The target is a VOC domain-containing protein from a Rhodospirillaceae bacterium.

Target sequence: MAKIKHIAIVTMDAPKLAEFYTKVFDMKVLNTSKRGAMYLTDGYINVALLPNKAEGKPNGLNHFGFEIDDQEEIARRMEEFGITAPAQRPRDRPYAETRGCDPEGNNFDLSVHGFQDVEYEADRERGIKRVQEKVIA

Starting binder: GDDDYSEWDAKRDREQREYYESLKTDPTPLWTDAQLRRHLRENPGLSVYVKQHLLFQLIERRAAREATGEPDPDQ

Backbone model:
């Protein structure tokens, strides 16, 4: 069964927004990337605060993500529903292998690895096999 | 991981925004099923956002016909 495990918010000030979520909702910072992305958790999902560094890119809720068991099964189900299956994301992405959109154009990522593995990309570059870790309730 | 924003992502963001803007003057709810299917066939370069929108209209129209027992239009 697919579970929502990721929300991405594009922001002009990730540290300031992170302070809001940590102080108001007791979220914890899992990681801060070299480029300033901050990954928070509430124990159930990953909330990514992504610095907006592109001219013209809107701030705000950008996409969400499902942790799934089988990429091909979800693609098959989307095609059986009558819409376009998810597209392959650029390779070497640690969070999610594919991205789709719903019938109204809302983006979602699909991951068999889960969104708590923010260091996974670095481990893959070094050839380290990673065990998937999940947020504990 | 921390540079997950590439040309691939930028293209999809741009296409999504263009799609939402196009909805302000969207004529496709007035098209027939045949017009929708022809547009999809003749325009393979449509963004995934536009494709989903057109495909879902066909899905909704089929569901409505099935709920009333009407046959599918043949053309």
């Amino acid at each position: 069964m697919a579970k929502i495990k990721h929300i991405a918010i594009v922001t002009m000030d990730a540290p300031k927004l992170a302070e809001f979520y940590t102080k108001v909702f007791d979220m914890k910072v899992l990681n801060t990337s070299k480029r300033g992305a901050m990954y928070l958790t509430d124990g159930y999902i990953n909330v990514a605060l992504l610095p907006n560094k592109a001219e013209g890119k809107p701030n705000g809720l950008n996409h969400f993500g499902f942790e799934i068991d089988d990429q091909e099964e979800i693609a098959r189900r989307m095609e059986e529903f009558g819409i376009t299956a998810p597209a392959q994301r650029p390779r070497d992405r640690p969070y999610a292998e594919t991205r789709g959109c719903d019938p109204e154009g809302n983006n979602f990522d699909l991951s068999v690895h889960g969104f708590q593995d923010v260091e996974y990309e670095a481990d893959r570059e070094r050839g380290i096999k990673r065990v998937q870790e999940k947020v504990i309730a | 991981g921390d540079d997950d924003y590439s040309e691939w992502d930028a293209k999809r963001d741009r296409e999504q925004r263009e799609y939402y803007e196009s909805l302000k003057t969207d004529p496709t709810p007035l098209w027939t099923d045949a017009q929708l299917r022809r547009h999809l066939r003749e325009n393979p370069g449509l963004s995934v956002y536009v494709k989903q929108h057109l495909l879902f209209q066909l899905i909704e129209r089929r569901a409505a016909r099935e709920a009333t027992g009407e046959p599918d239009p043949d053309q």

Every structure here is computed, and every verdict on binding comes from a prediction of the interface, not from a measurement.

The first design is Y5W/Y19L/Y20K/L55S. The binder's Y5 lies against target A54 and K57, Y19 grazes target P103 to G105, Y20 hydrogen-bonds to the target backbone at E104 and G105, and L55 rests on target I83. The bottom line is much poorer predicted binding. The variant cannot be placed reliably, so no one mutation can be blamed, and the starting binder remains the current lead.

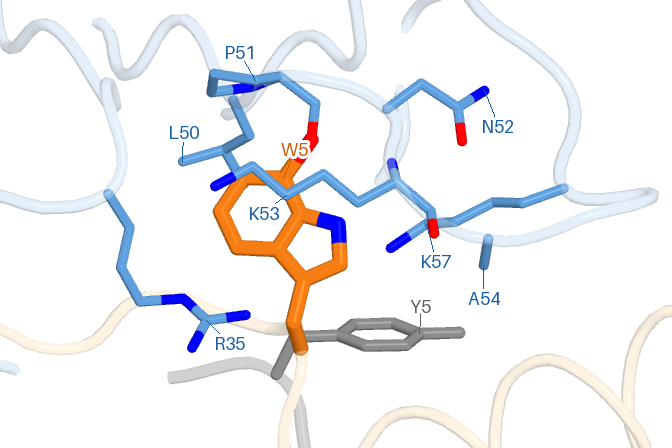
Y5W near target A54 and K57, with the old side chain in gray, the new one in orange and target residues in blue. In every panel, a dashed line is a polar contact in that particular model; only those that persist from model to model count as bonds in the text.

F56V changes a ring in the binder's third helix that sits against target F81 and P103. Judged against the current lead, the modelled hold is looser. No dependable pose emerges, but a short, branched valine probably covers too little of this hydrophobic patch.

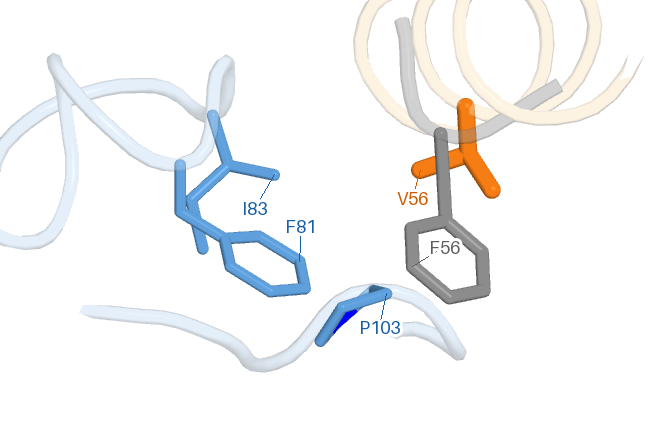
F56V beside target F81, I83 and P103.

In D2N/Q16R/K51H/F56N, the original D2 brushes target S33 and K34, Q16 hydrogen-bonds to the backbone of target G105, K51 skims target T84, and F56 meets target F81 and P103. The change is predicted to hurt binding badly. The pose is uncertain; losing the ring at 56 may contribute, though the other mutations could matter as much.

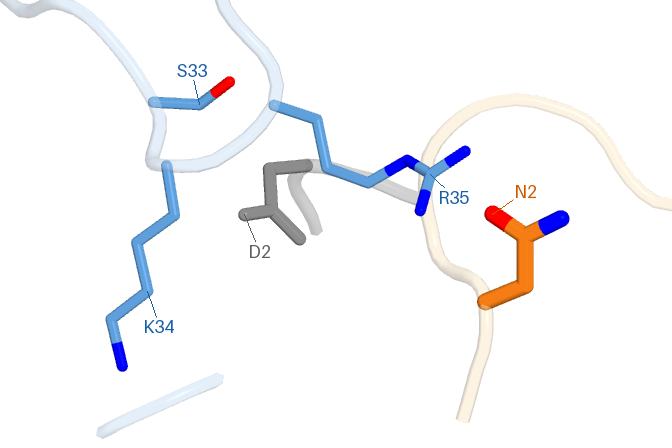
D2N near target S33, K34 and R35, overlaid on the earlier design's pose.

D3L replaces an aspartate in the binder's N-terminal loop that leans on target R35. When it enters the current lead, predicted binding declines. The model settles on no clear placement, but an acid plausibly suits the neighboring arginine better than leucine does.

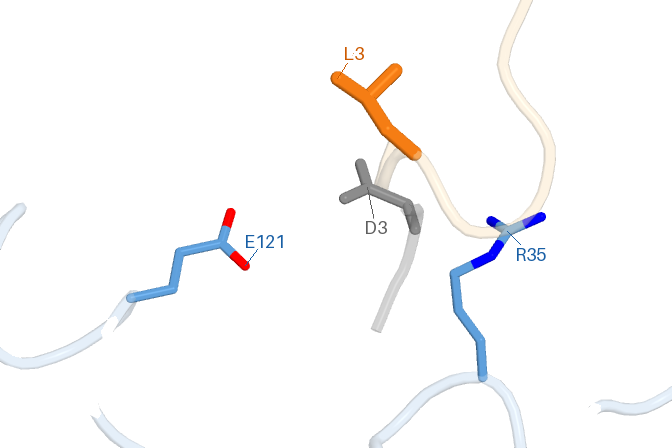
D3L near target R35 and E121, overlaid on the earlier design's pose.

F56Q puts an amide in place of the ring touching target F81 and P103. The result is poorer computed binding. Q56 hydrogen-bonds to the backbone of target F81 and touches I83, while the binder's Q52 gains a bond to the target's D102 backbone but loses bonds to the T84 side chain and C101 backbone. The new polar contacts apparently cannot make up for the lost aromatic packing.

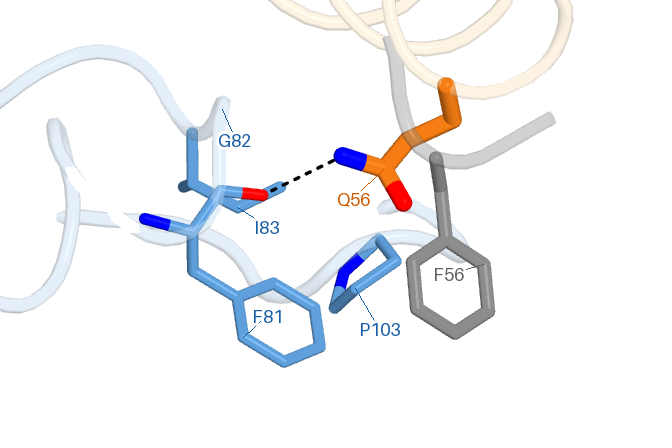
F56Q among target F81, G82, I83 and P103.

G1V alters the binder's first residue, which only flits past target Y39, P94 and Y95. This variant's predicted grip is weaker than the current lead's. V1 grazes target R35, and the distant binder residue Q52 loses its hold on target T84 while gaining a backbone bond to D102. The local contacts do not explain the decline.

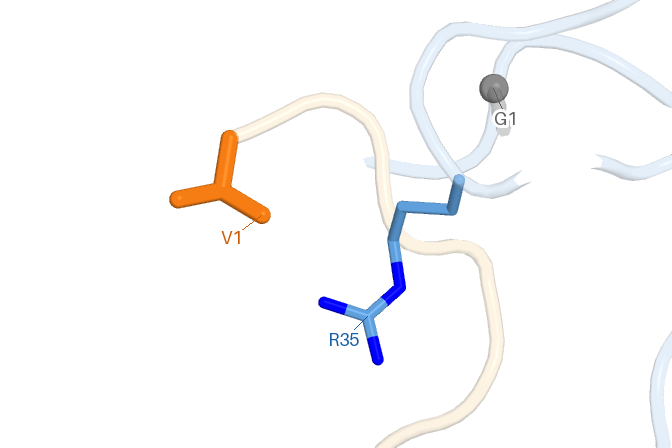
G1V near target R35, with the old binder overlaid on the new pose.

D9K reverses the charge of a residue in the binder's first helix that forms a salt bridge with target R93. It is predicted to hurt binding severely. No trustworthy pose results, but the likely cause is that lysine breaks the bridge and brings positive charge to an already basic surface.

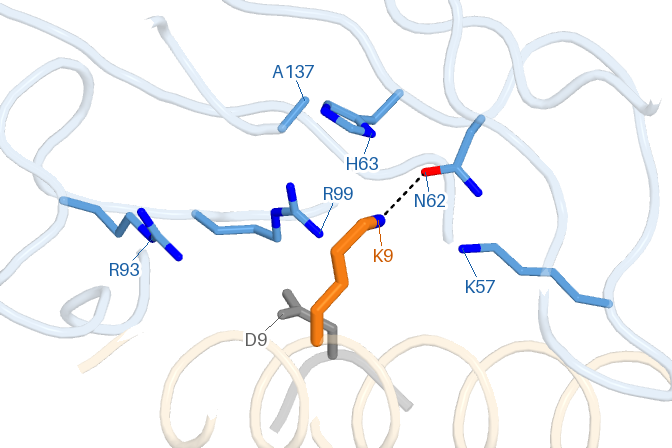
D9K with target K57, R93, R99 and nearby residues.

Next comes A10E/Q52N. The binder's A10 has no lasting target contact, while Q52 touches target I83, T84, C101 and P103, hydrogen-bonding to the T84 side chain and the backbones of T84 and C101. With this pair, predicted binding improves, and the design becomes the current lead. N52 keeps those bonds and the I83 contact, and E10 has no steady partner. The shorter amide may bond with less flexibility to lose, or the added acid may suit the basic surface; the two effects are not separated.

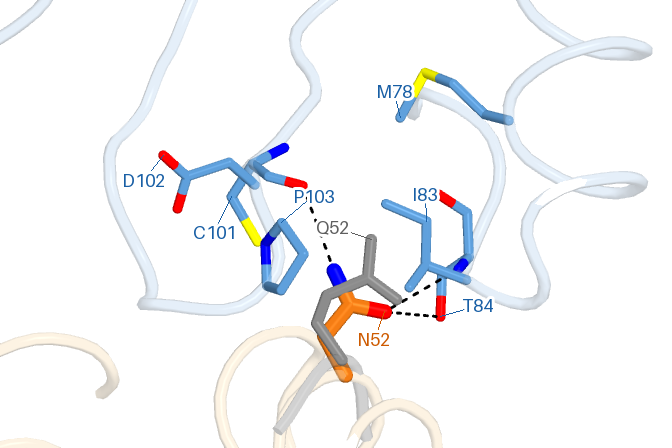
Q52N among target I83, T84, C101 and P103.

S6G/Y19E/K51S/L55I changes the binder's S6, hydrogen-bonded to target R93; Y19 and K51, which lightly touch target P103 to G105 and T84 respectively; and L55, against target I83. The verdict is far poorer predicted binding. The placement is unreliable and the cause unresolved, although glycine cannot supply serine's hydroxyl.

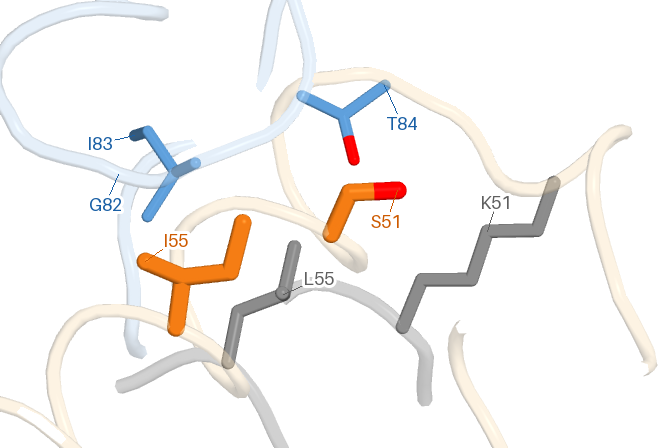
L55I and K51S near target G82, I83 and T84, overlaid on the earlier design's pose.

R12L/R17E/F56Y/I59V spans both contacting helices. In the current lead, R12 lies along target R99 and bonds to N107, R17 bonds to the target's G56 backbone and touches P58, F56 meets target F81 and P103, and I59 meets target F81 and G82. The modelled hold is neither firmer nor looser, so the lead stays. Both arginines' hydrogen bonds vanish and V59 keeps only G82, but Y56 retains both of the ring's partners. Tyrosine therefore seems tolerated at 56, though gains and losses could be cancelling.

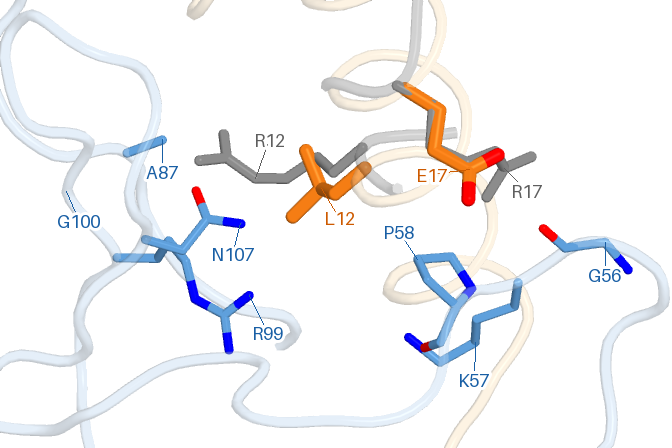
R17E and R12L near target G56, P58, R99 and N107.

D2E/N52E lengthens two binder side chains: D2, now salt-bridged to target R89, and N52, bonded to target T84 and C101. The change is expected to hurt binding. E2 lies against target K34 with no bridge, and E52 touches target I83 and C101 without hydrogen bonds. Unlike an amide, a carboxylate cannot donate to backbone carbonyls, which may explain part of the decline.

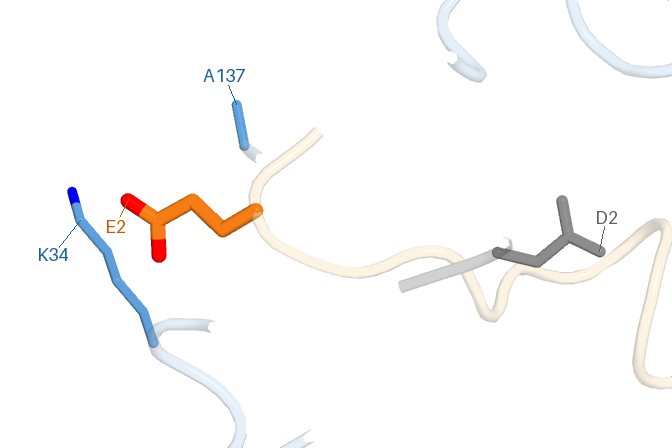
D2E near target K34 and A137, with the old binder overlaid on the new pose.

In D9E/Y49R/F56V/I59T, the outgoing D9 pairs with target R93, and Y49 covers target C101, G105 and N107, bonding to the last. The binder's F56 and I59 share the target patch around F81. With these mutations, predicted binding falls sharply. No credible pose is found. F56V was unfavorable alone in the starting binder, and the others may compound it.

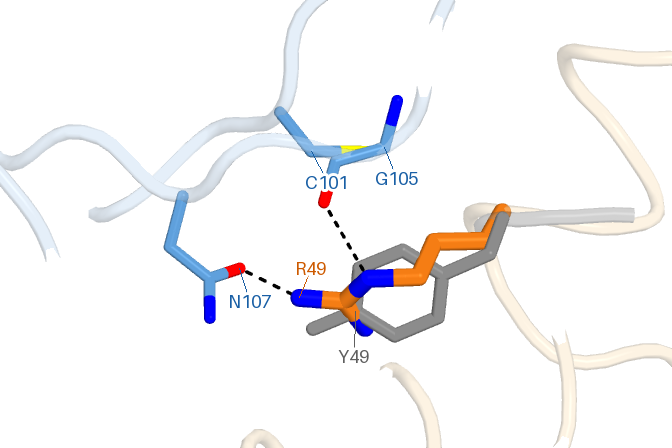
Y49R beside target C101, G105 and N107.

R12Y replaces the binder arginine that lies along target R99 and hydrogen-bonds to N107. The bottom line is improved predicted binding, making this the current lead. Y12 keeps the R99 contact without the N107 bond, and the binder's D13 gains packing against target K57, while D3 loses target S33 and A37. A neutral ring probably lies against arginine more comfortably than another positive charge does. Leucine, tried among other mutations, hardly reached R99.

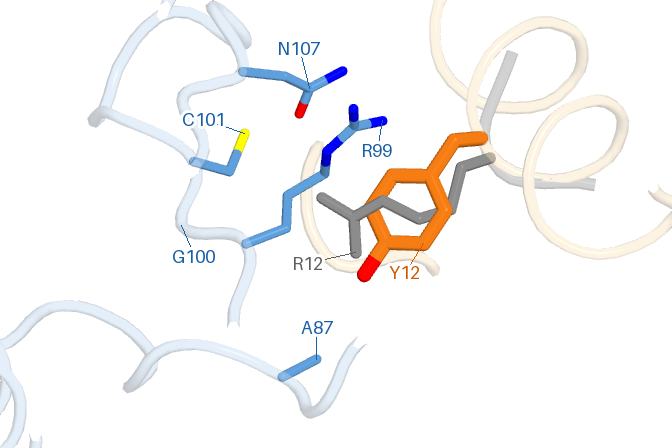
R12Y among target R99, G100, C101 and N107.

D13F/F56L changes the binder's D13, which forms a salt bridge with target K57 and a hydrogen bond with N62, and the F56 ring on target F81 and P103. Against the current lead, the computed hold is much looser. F13 touches K57 and N62 but makes neither polar bond. L56 contacts target F81 to I83 and P103, yet its binder neighbors N52, L55 and I59 each lose an interaction. Both sites plausibly contribute, despite a new bridge from binder D9 to target R99.

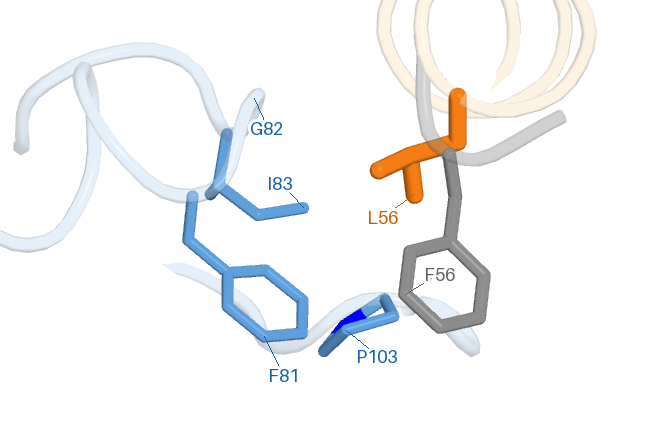
F56L among target F81, G82, I83 and P103.

D2V/D13Q removes two binder acids. D2 now sits against target Y39 and Y95, bonding to Y39 through its backbone, and D13 engages target K57 and N62. The change hurts predicted binding. V2 only skims target D92 and R93, and Q13 touches K57 without the salt bridge or the N62 bond. Both replacements of D13 lose these interactions, suggesting that the acid matters, although neither is tested alone.

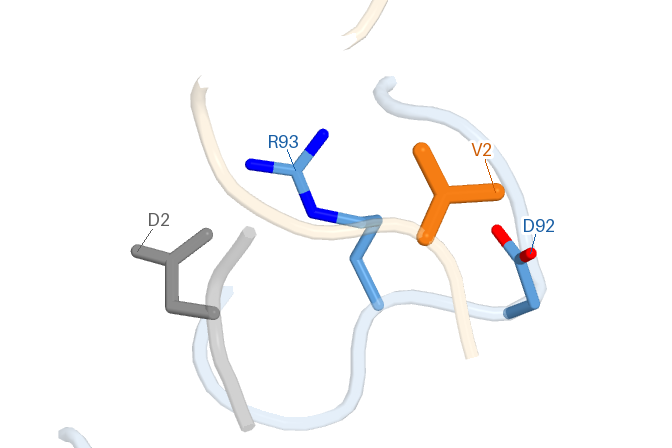
D2V near target D92 and R93, with the old binder overlaid on the new pose.

In Y20F/Y49H/L55K/E60R, the original Y20 bonds to the target's E104 and G105 backbone, Y49 covers target C101, G105 and N107, L55 rests on target I83, and E60 has no steady target contact. When these go in, predicted binding improves, and the design becomes the current lead. F20 loses the backbone bonds, H49 preserves the N107 bond, K55 bonds to target T84, and R60 stays unengaged. The pose also shifts: binder Y5 gains bonds to target N62 and R99 and contact with H63, while binder D9 leaves target R93. This reseating may explain the gain, which belongs to the mutations as a group.

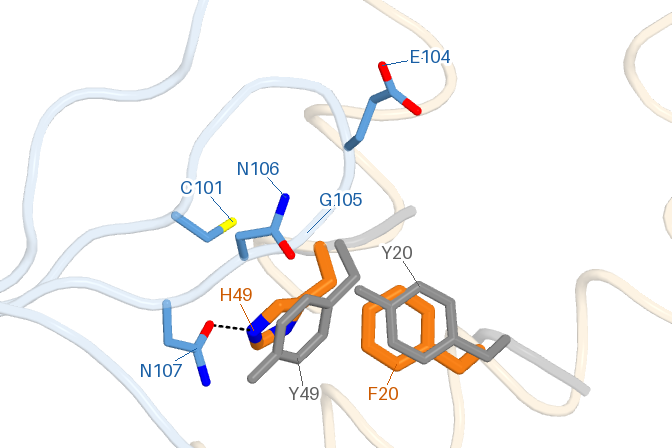
Y49H and Y20F near target C101, E104, G105 and N107.

Y5F/N52Y alters two hydrogen-bonding binder residues. Y5 nestles against target L50, H63 and R99, bonding to N62 and R99, while N52 bonds to target T84 and C101. The outcome is far poorer predicted binding, with no reliable pose. Phenylalanine lacks the hydroxyl, and tyrosine may be too bulky for the amide's site; either could be responsible.

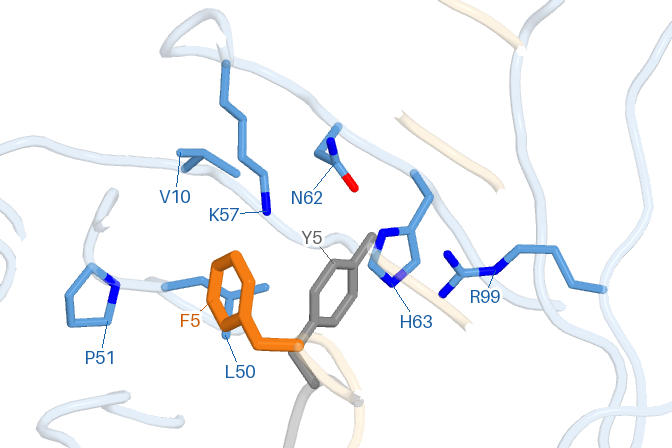
Y5F among target L50, N62, H63 and R99.

The best design overall carries A10E/R12Y/Y20F/Y49H/Q52N/L55K/E60R. Its interface is modelled with confidence, and it is predicted to bind far better than the starting binder.

Final binder: GDDDYSEWDEKYDREQREYFESLKTDPTPLWTDAQLRRHLRENPGLSVHVKNHLKFQLIRRRAAREATGEPDPDQ

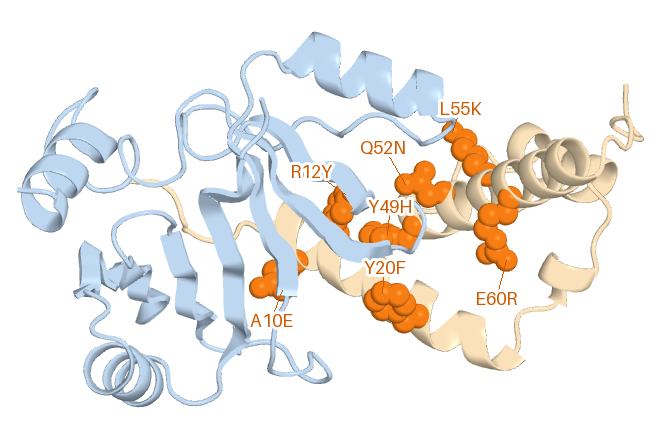
The whole final complex, with the target in pale blue, the binder in pale orange and side chains that differ from the start as orange spheres.

The predictions favor acids and aromatic rings along the binder's first helix, facing the target's basic surface. In the final model, binder D9 pairs with target R89, E10 with K57, and D13 with K57 and R99. Binder Y12, the one mutation that improves the prediction on its own, lies on target R99 and bonds to the G100 and C101 backbone. Binder W8, never varied, covers target A87, R89, P90 and R99, and Y5 in the preceding loop bonds to target N62 and R99.

Along the third helix, the predictions favor a small amide at binder position 52 for target T84 and C101, a ring at 49 that can bond to target N107, and an aromatic at 56 near target P103. Binder K55 bonds to target T84, and I59 covers target F81 and G82.

The clearest things to avoid, each tested alone, are lysine at binder position 9, valine or glutamine at 56, and the hydrophobic mutations G1V and D3L. Evidence from combined mutations also argues, less firmly, against removing the acid at 13, putting glutamate or tyrosine at 52, or dropping the hydroxyl at 5.